# Recognition of a Pseudomonas DUF2188 domain by an antibody Fv

The target is a DUF2188 domain-containing protein from Pseudomonas: MDDYHLSPTYKGWGLKKEGAERTSKRAATKHELVSSLSDFFDGKTASVKIQKADATIEGERTYSRSADANRLRR

The starting Fv has these heavy-chain and light-chain variable domains: VH: QVQLVQSGAEVKKPGASVKLSCKASGFTGRESFISWVRQAPGQGLEWMGEINLNIRKANYAQKFQGRVTITADTSTSTAYMELSSLRSEDTAVYYCARSLLLIDDSSGNWYFSQADSWGQGTLVTVSS VL: DIQMTQSPSSLSASVGDKVTITCHASQGDDNSLAWYQQKPGKAPKPLIYAASKLQSGVPSRFSGGGSGADYTLTISSLQPEDFATYYCQQDSDEGSTFGQGTKVEIK

Folding the sequences together gives this model.
């Protein structure tokens, strides 16, 4: 399972894989970036630590491949 | 269209500082950035740093950290770059360039346009 | 900082040749890679953004490809006006880096 950080940057907001220097995804606002994560992680398993504007941790979101498959079964 | 007009050539002595300006015209309400890129004679392009014009937050290449300061005055649509403790190897043409943070309508993904508009360049000569 | 390595450093080619220039990033991700053309005494001219998207007004003989850490600029049929130096540039939330450049000489 990949671990990611969603944090404020000088360019807006960025999603970055733990230990990486390059950005995986970016957006102008936190809301827009968070809203894009389900599509970005489609078919993947990942954990995202989400920061506040002051860079403190707000929370963590988990994305799972099996959640989408379970919806289709029902 | 955005046009970037830079201040004129400078001649400096080692140890001095230089402050260059870059006036952007035709600005829109988009997420806008000004970067500074230099090119020493016969050398390649070297990224120095960039400022987000909306929040006035700058980021610098590690090589220039502590010597470069990038600022902006949004009321005049002008960015500035100050380089201190000049050496002869700082002799270069200094460019400013505009970038935007945009959304690709077809994919819904954000992308950075990178330096899509460039100023004319400003020669800074540091003579010993 | 991310390191950008261009290959080759220079090349000579004839009008009509297919030319490919490569750029390798020390870390790969989000396809924030641009290509620029620079002629002596001029500011760089943007060619490609987002790895593969053609800037407005750029001839269709130019194309960009690749993803992750490895990217290419291709000129499908070299023209006399394509004599120039070409640079790649990566971008990240921690800043940006240019490759060292590739000089293309018309033979």
């Amino acid at each position: 399972m990949d671990d990611y950080h969603l944090s404020p940057t000088y360019k807006g907001w960025g999603l970055k894989k733990e230990g990486a220097e390059r950005t995986s995804k970016r957006a102008a606002t936190k809301h827009e970036l968070v809203s894009s994560l389900s599509d970005f992680f489609d078919g993947k398993t990942a954990s995202v630590k989400i920061q506040k504007a002051d860079a403190t941790i707000e929370g963590e979101r988990t994305y799972s491949r099996s959640a989408d498959a379970n919806r289709l079964r029902r | 269209q955005v046009q970037l007009v830079q201040s004129g050539a400078e001649v400096k002595k080692p140890g001095a500082s230089v402050k260059l300006s870059c006036k952007a015209s035709g600005f829109t309400g988009r997420e806008s950035f000004i970067s500074w890129v230099r090119q020493a004679p016969g050398q390649g392009l070297e990224w120095m740093g960039e400022i987000n014009l909306n929040i006035r937050k700058a980021n610098y290449a590690q090589k220039f950290q502590g010597r470069v300061t990038i600022t902006a005055d949004t009321s005049t649509s002008t960015a500035y770059m100050e380089l201190s403790s000049l050496r002869s190897e700082d002799t270069a043409v200094y460019y400013c360039a505009r970038s935007l943070l945009l959304i690709d309508d077809s994919s819904g993904n954000w992308y950075f346009s990178q330096a899509d508009s460039w100023g004319q360049g400003t020669l800074v000569t540091v003579s010993s | 900082d991310i390191q950008m390595t261009q290959s080759p450093s220079s090349l000579s080619a004839s009008v009509g040749d297919k030319v490919t220039i490569t750029c390798h990033a020390s870390q790969g991700d989000d396809n924030s890679l641009a290509w620029y053309q620079q002629k002596p005494g001029k500011a760089p001219k943007p060619l490609i953004y987002a790895a593969s998207k053609l800037q407005s007004g750029v001839p269709s003989r130019f194309s960009g490809g690749g993803s992750g850490a490895d990217y290419t600029l291709t000129i499908s049929s070299l023209q006399p006006e394509d004599f120039a130096t070409y640079y790649c540039q990566q971008d990240s939330d921690e800043g940006s880096t240019f490759g060292q450049g590739t000089k293309v000489e018309i033979k």

The site is built from target strand residues K16, K25, R26 and A27, helical E32, and loops that include T9 to G12, E21 to T23, and A28. It is rich in basic side chains, with aromatic and aliphatic surface at Y10, A27 and A28. In the starting complex, the heavy chain surrounds target Y10 and lays its third complementarity-determining region (CDR-H3) along target K25 to A28. The light chain presents carboxylates to target K11, K16, R22 and R26.

All structures and outcomes here are computational predictions, not experimental measurements. Residues are numbered sequentially along each chain. Each candidate is made from, and compared with, the best design so far, called the template.

## The heavy-chain rim near target A28

Heavy-chain E31->F + Q114->A ranks better than the starting design. In CDR-H1, E31 only grazes target A28, whereas F31 rests against it, and a phenyl ring plausibly suits an alanine methyl group better than a carboxylate does. Position 114 has no lasting target contact as either residue. Elsewhere in the heavy chain, F112 gains contact with target R26, L101 loses it, and F33 and I55 part from target Y10. The gain cannot be assigned to either mutation alone, and both enter the template.

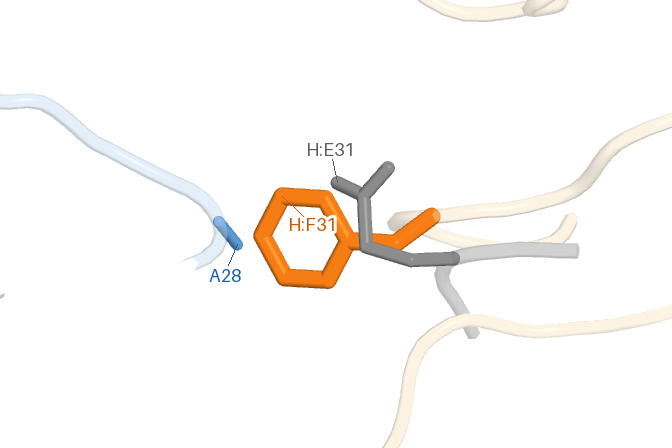
Heavy-chain E31->F beside target A28, with the old side chain in gray, the new one in orange and the target in blue. The close-ups each come from a single predicted structure, whose polar contacts are dashed; a bond that most other predictions lack is treated as absent in the text.

## CDR-L3, CDR-H3 and CDR-L1 around target K11 and R26

Light-chain D91->S + G95->I is predicted to weaken binding greatly. In the template, D91 forms a salt bridge with target K11, and G95 lies at the edge of target Y10. Serine removes the charge, while isoleucine adds bulk and restricts the CDR-L3 backbone. Either could be responsible, and the candidate yields no reliable binding geometry in which to tell them apart.

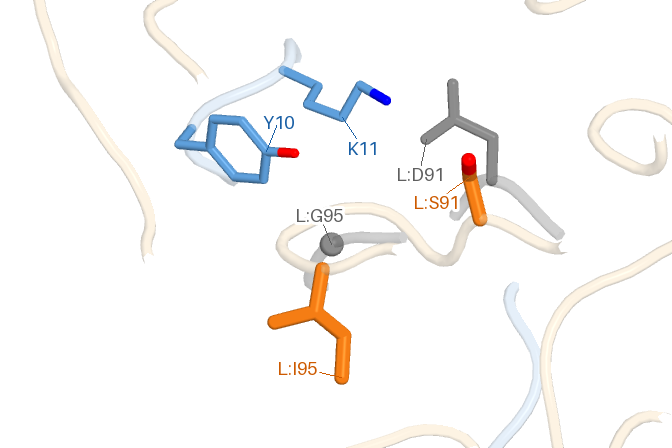
Light-chain D91->S + G95->I, laid onto the template's pose near target Y10 and K11.

Heavy-chain W110->Y ranks far worse. The template's indole spreads across target R26, A27, A28 and E32, a shallow surface suited to a broad, flat ring. The variant cannot be placed with confidence, but a reasonable inference is that the smaller, more polar phenol covers this surface less well.

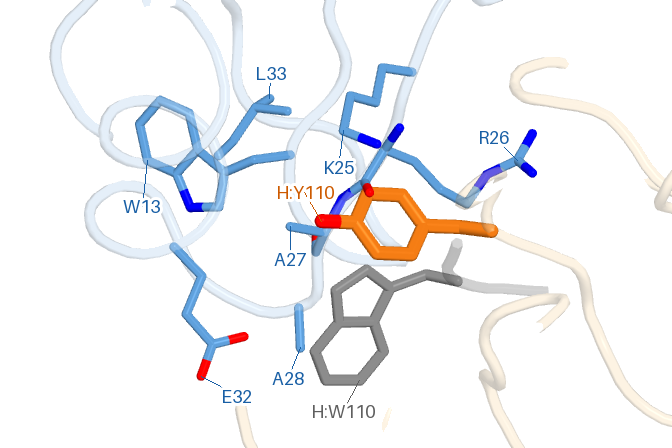
Heavy-chain W110->Y, superimposed on the template's pose, with target residues including R26, A27, A28 and E32.

With light-chain D30->R, predicted affinity decreases sharply. D30 in CDR-L1 pairs with target R26, so the mutation replaces an attraction with a positive charge facing an already basic patch. Repulsion is the likely cause, although the variant's own pose is too uncertain to show it.

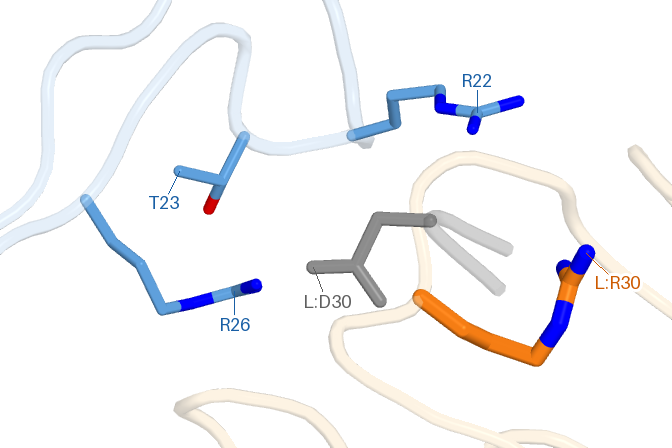
Light-chain D30->R, laid onto the template's pose beside target R22, T23 and R26.

Heavy-chain W110->Y + light-chain D29->I + light-chain S32->E is predicted to be strongly deleterious. Besides giving up the indole, it alters two CDR-L1 residues at the margin of the interface, D29 near target R22 and S32 near target R26. No dependable pose emerges. Since W110->Y is very costly by itself, the result says little about the light-chain mutations.

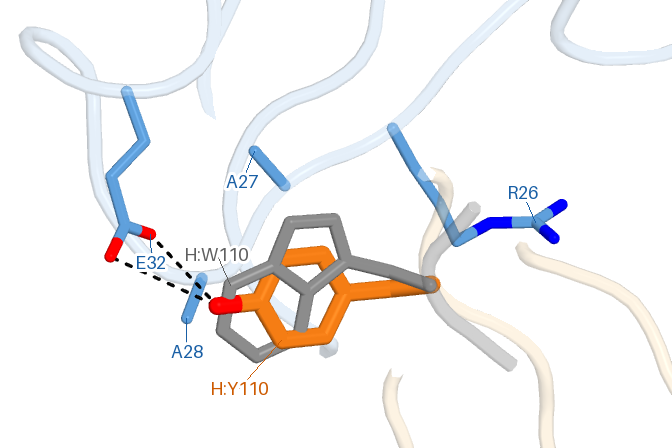
Heavy-chain W110->Y with target R26, A27, A28 and E32.

Heavy-chain F112->Y + light-chain S32->T is predicted to be neutral. Like the phenylalanine, Y112 lies against target K11 and R26, and it adds a hydrogen bond to R26. Light-chain T32 remains as peripheral to that arginine as serine is. The new bond brings no net gain, perhaps because a hydroxyl must shed water to form it, and neither mutation is kept.

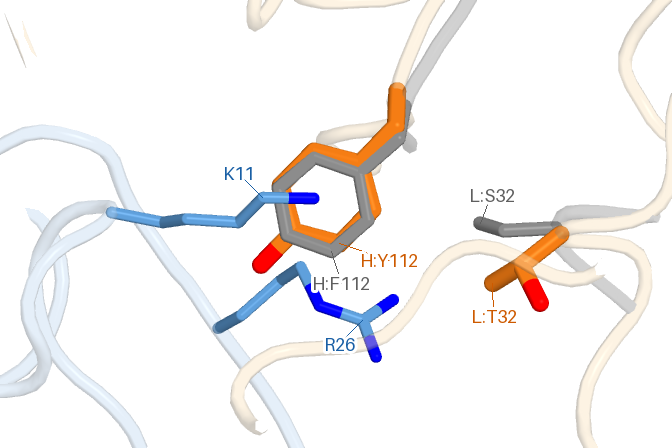
Heavy-chain F112->Y + light-chain S32->T near target K11 and R26.

Light-chain E94->D is predicted to destabilize the complex severely. E94 in CDR-L3 forms a salt bridge with target K16. Aspartate retains the charge but is shorter by a methylene group, so it may fall short of the lysine or alter the loop. With no trustworthy pose for the variant, this remains an inference.

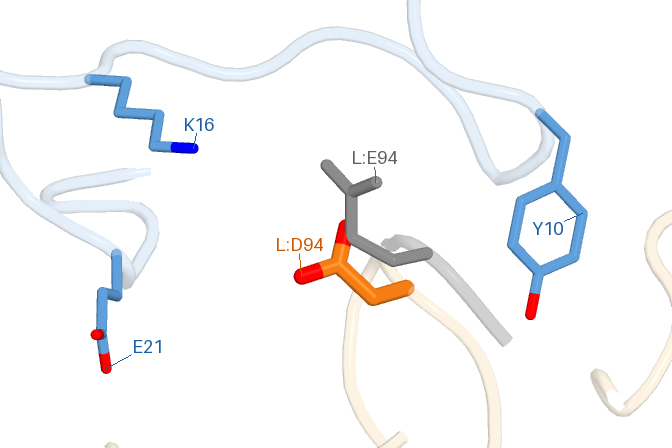
Light-chain E94->D with target Y10, K16 and E21.

Heavy-chain W110->Y + light-chain S32->E also ranks far below the template, and its orientation on the target is unresolved. Whatever the glutamate may offer near target R26, it does not compensate for replacing the tryptophan that covers target R26 to A28 and E32.

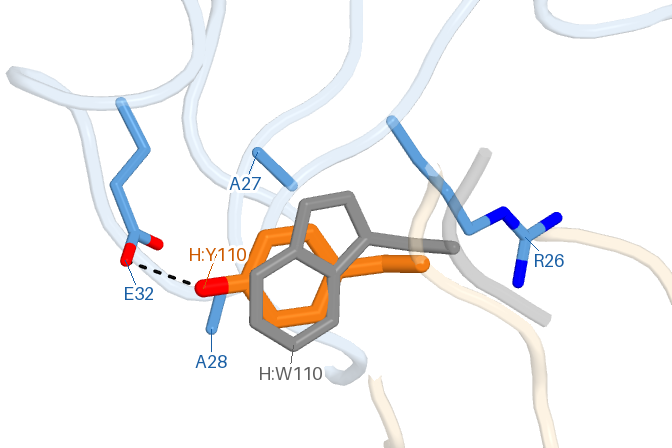
Heavy-chain W110->Y and the target surface formed by R26, A27, A28 and E32.

For heavy-chain F112->G + light-chain D91->Q, the predicted loss of affinity is large. Both template residues engage target K11: the F112 ring lies against it and against target R26, while D91 supplies a countercharge. Glycine removes the ring and glutamine the charge, probably leaving the lysine poorly accommodated. The modelled placement is unreliable, and the two effects cannot be separated.

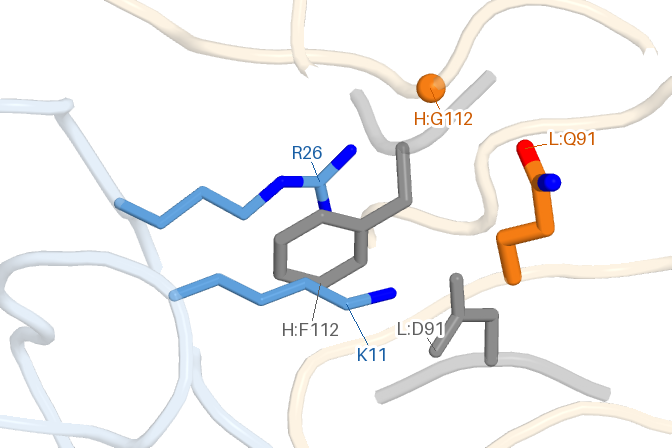
Heavy-chain F112->G + light-chain D91->Q around target K11 and R26.

## CDR-L1 at target R22 and R26

Light-chain S32->E, on its own, is predicted to strengthen binding. Serine scarcely reaches target R26, but the longer, negatively charged glutamate forms a salt bridge with it. This is a natural explanation for the gain, and it agrees with the lack of benefit from the candidate carrying short, neutral threonine here. The earlier poor candidates containing this glutamate both carry heavy-chain W110->Y, which evidently masks its value. Light-chain E32 joins the template.

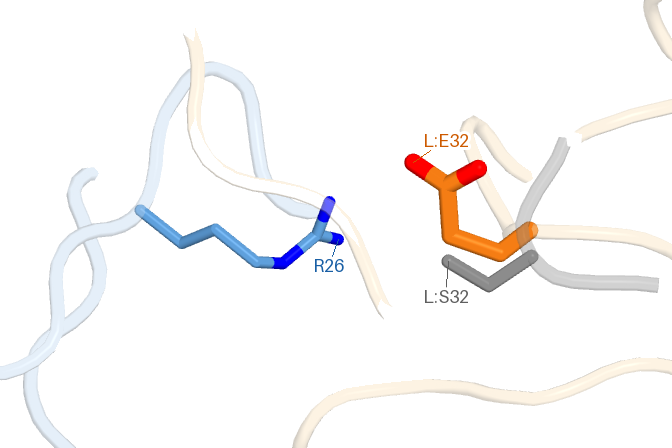
Light-chain S32->E beside target R26.

Light-chain D29->I ranks far worse than this new template. D29 now sits against target R22, and isoleucine removes a negative charge from the neighborhood of that arginine. Yet D29 makes no salt bridge there, and the variant has no well-defined pose, so the contacts do not account for the size of the loss.

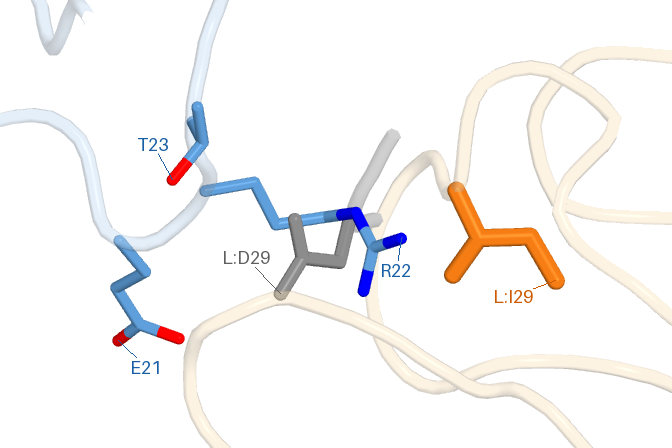
Light-chain D29->I with target E21, R22 and T23.

## The heavy-chain loops and their light-chain neighbors

Heavy-chain G108->L + W110->F is predicted to weaken binding substantially. G108 only skirts target K25, and leucine there may crowd the site or stiffen CDR-H3. Phenylalanine offers less surface than tryptophan to target R26, A27, A28 and E32. The complex cannot be modelled confidently. The result fits a preference for the larger ring at 110, although the leucine could equally be the cause.

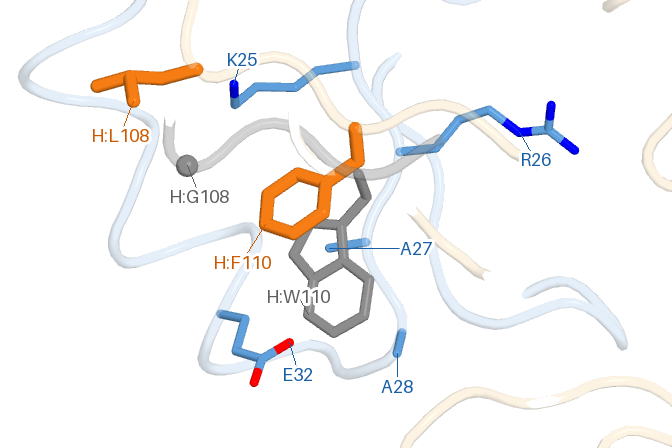
Heavy-chain G108->L + W110->F along target K25, R26, A27, A28 and E32.

Heavy-chain N52->S is predicted to be highly deleterious. The amide of N52, in CDR-H2, hydrogen-bonds to the backbone of target Y10, whereas the shorter serine makes only glancing contact with that residue. In this template, the lost bond may matter for positioning the target loop.

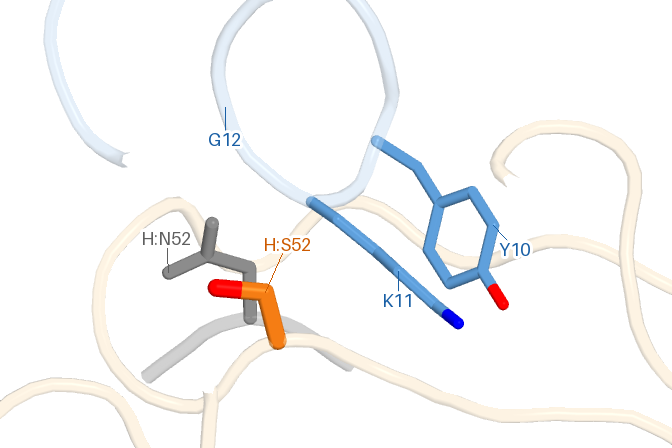
Heavy-chain N52->S next to target Y10, K11 and G12.

Heavy-chain W110->Y + light-chain D29->I + light-chain E94->D ranks much worse. Here the new contacts can be inspected. Heavy-chain Y110 lies over target R26, A27 and A28, and hydrogen-bonds to target E32 and, through backbone, to R26. In the light chain, I29 keeps the contact with target R22, and E32 gains a salt bridge to that arginine. Light-chain E94 is only loosely associated with target Y10 and K16 in this template, and D94 loses touch with K16 altogether.

These contacts do not explain so large a decline, though each mutation has already ranked far worse alone. Additional polar bonds do not guarantee a better interface.

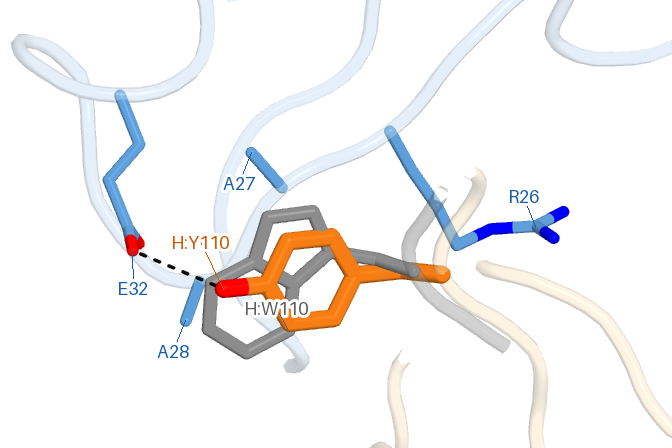
Heavy-chain W110->Y against target R26, A27, A28 and E32.

With heavy-chain N52->S + heavy-chain I103->Q + light-chain D29->I, predicted affinity increases. Heavy-chain S52 again gives up the hydrogen bond to target Y10, and light-chain I29 stays against target R22. In CDR-H3, I103 has no persistent target contact, while Q103 just reaches target E32. Elsewhere, heavy-chain I55 meets target K11, heavy-chain L101 regains target R26, and heavy-chain W110 adds a backbone hydrogen bond to R26. Light-chain D93 loses contact with target T9.

Two of these mutations rank far worse individually on the same template, so their effects clearly depend on context. A small resettling of the loops may underlie the gain, but I103->Q is never tested alone and cannot be given the credit. All three mutations are retained.

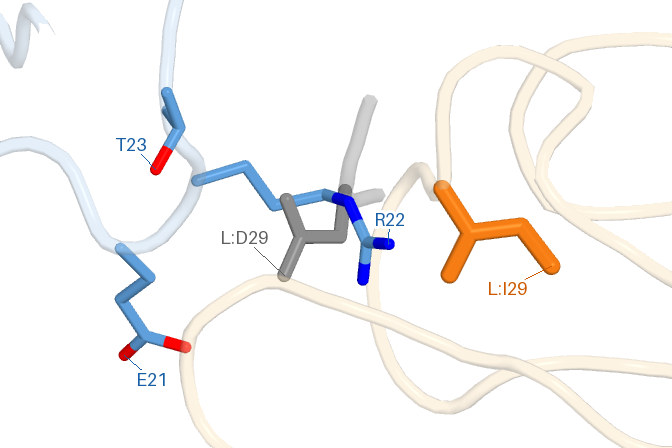
Light-chain D29->I alongside target E21, R22 and T23.

## The assembled interface

This last candidate is the best overall. It ranks far better than the starting Fv, and its interface is predicted with confidence. It carries heavy-chain E31->F + N52->S + I103->Q + Q114->A and light-chain D29->I + S32->E.

Its sequences are: VH: QVQLVQSGAEVKKPGASVKLSCKASGFTGRFSFISWVRQAPGQGLEWMGEISLNIRKANYAQKFQGRVTITADTSTSTAYMELSSLRSEDTAVYYCARSLLLQDDSSGNWYFSAADSWGQGTLVTVSS VL: DIQMTQSPSSLSASVGDKVTITCHASQGIDNELAWYQQKPGKAPKPLIYAASKLQSGVPSRFSGGGSGADYTLTISSLQPEDFATYYCQQDSDEGSTFGQGTKVEIK

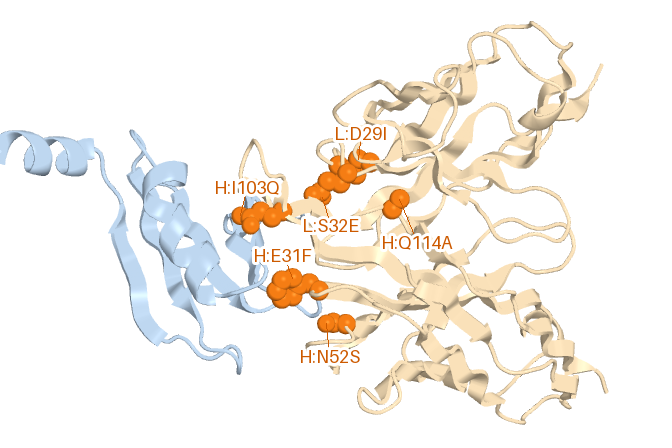
The whole final complex, with the target in pale blue, the Fv in pale orange and the side chains that differ from the start as orange spheres.

The predictions favor a binder that meets this target's basic residues with well-placed carboxylates. Light-chain E32 pairs with target R22 and R26, light-chain D93 with R26, light-chain D91 and heavy-chain E50 with K11, and light-chain E94 with K16. Beside these charges, they favor broad nonpolar side chains in the heavy chain: tryptophan at 110 over target R26 to A28 and E32, an aromatic ring at 112 against K11 and R26, and F31 and L101 at A28. Heavy-chain E50, K57 and N59 enclose target Y10.

The changes to avoid, by the same predictions, are a smaller ring at heavy-chain 110, a positive charge at light-chain 30 and a shorter acid at light-chain 94. Neutralizing light-chain D91 or removing the ring at heavy-chain 112 also looks unfavorable, although each is tested only alongside another mutation. Serine at heavy-chain 52 and isoleucine at light-chain 29 are favored only in combination with each other and heavy-chain Q103, and should not be assumed to transfer singly.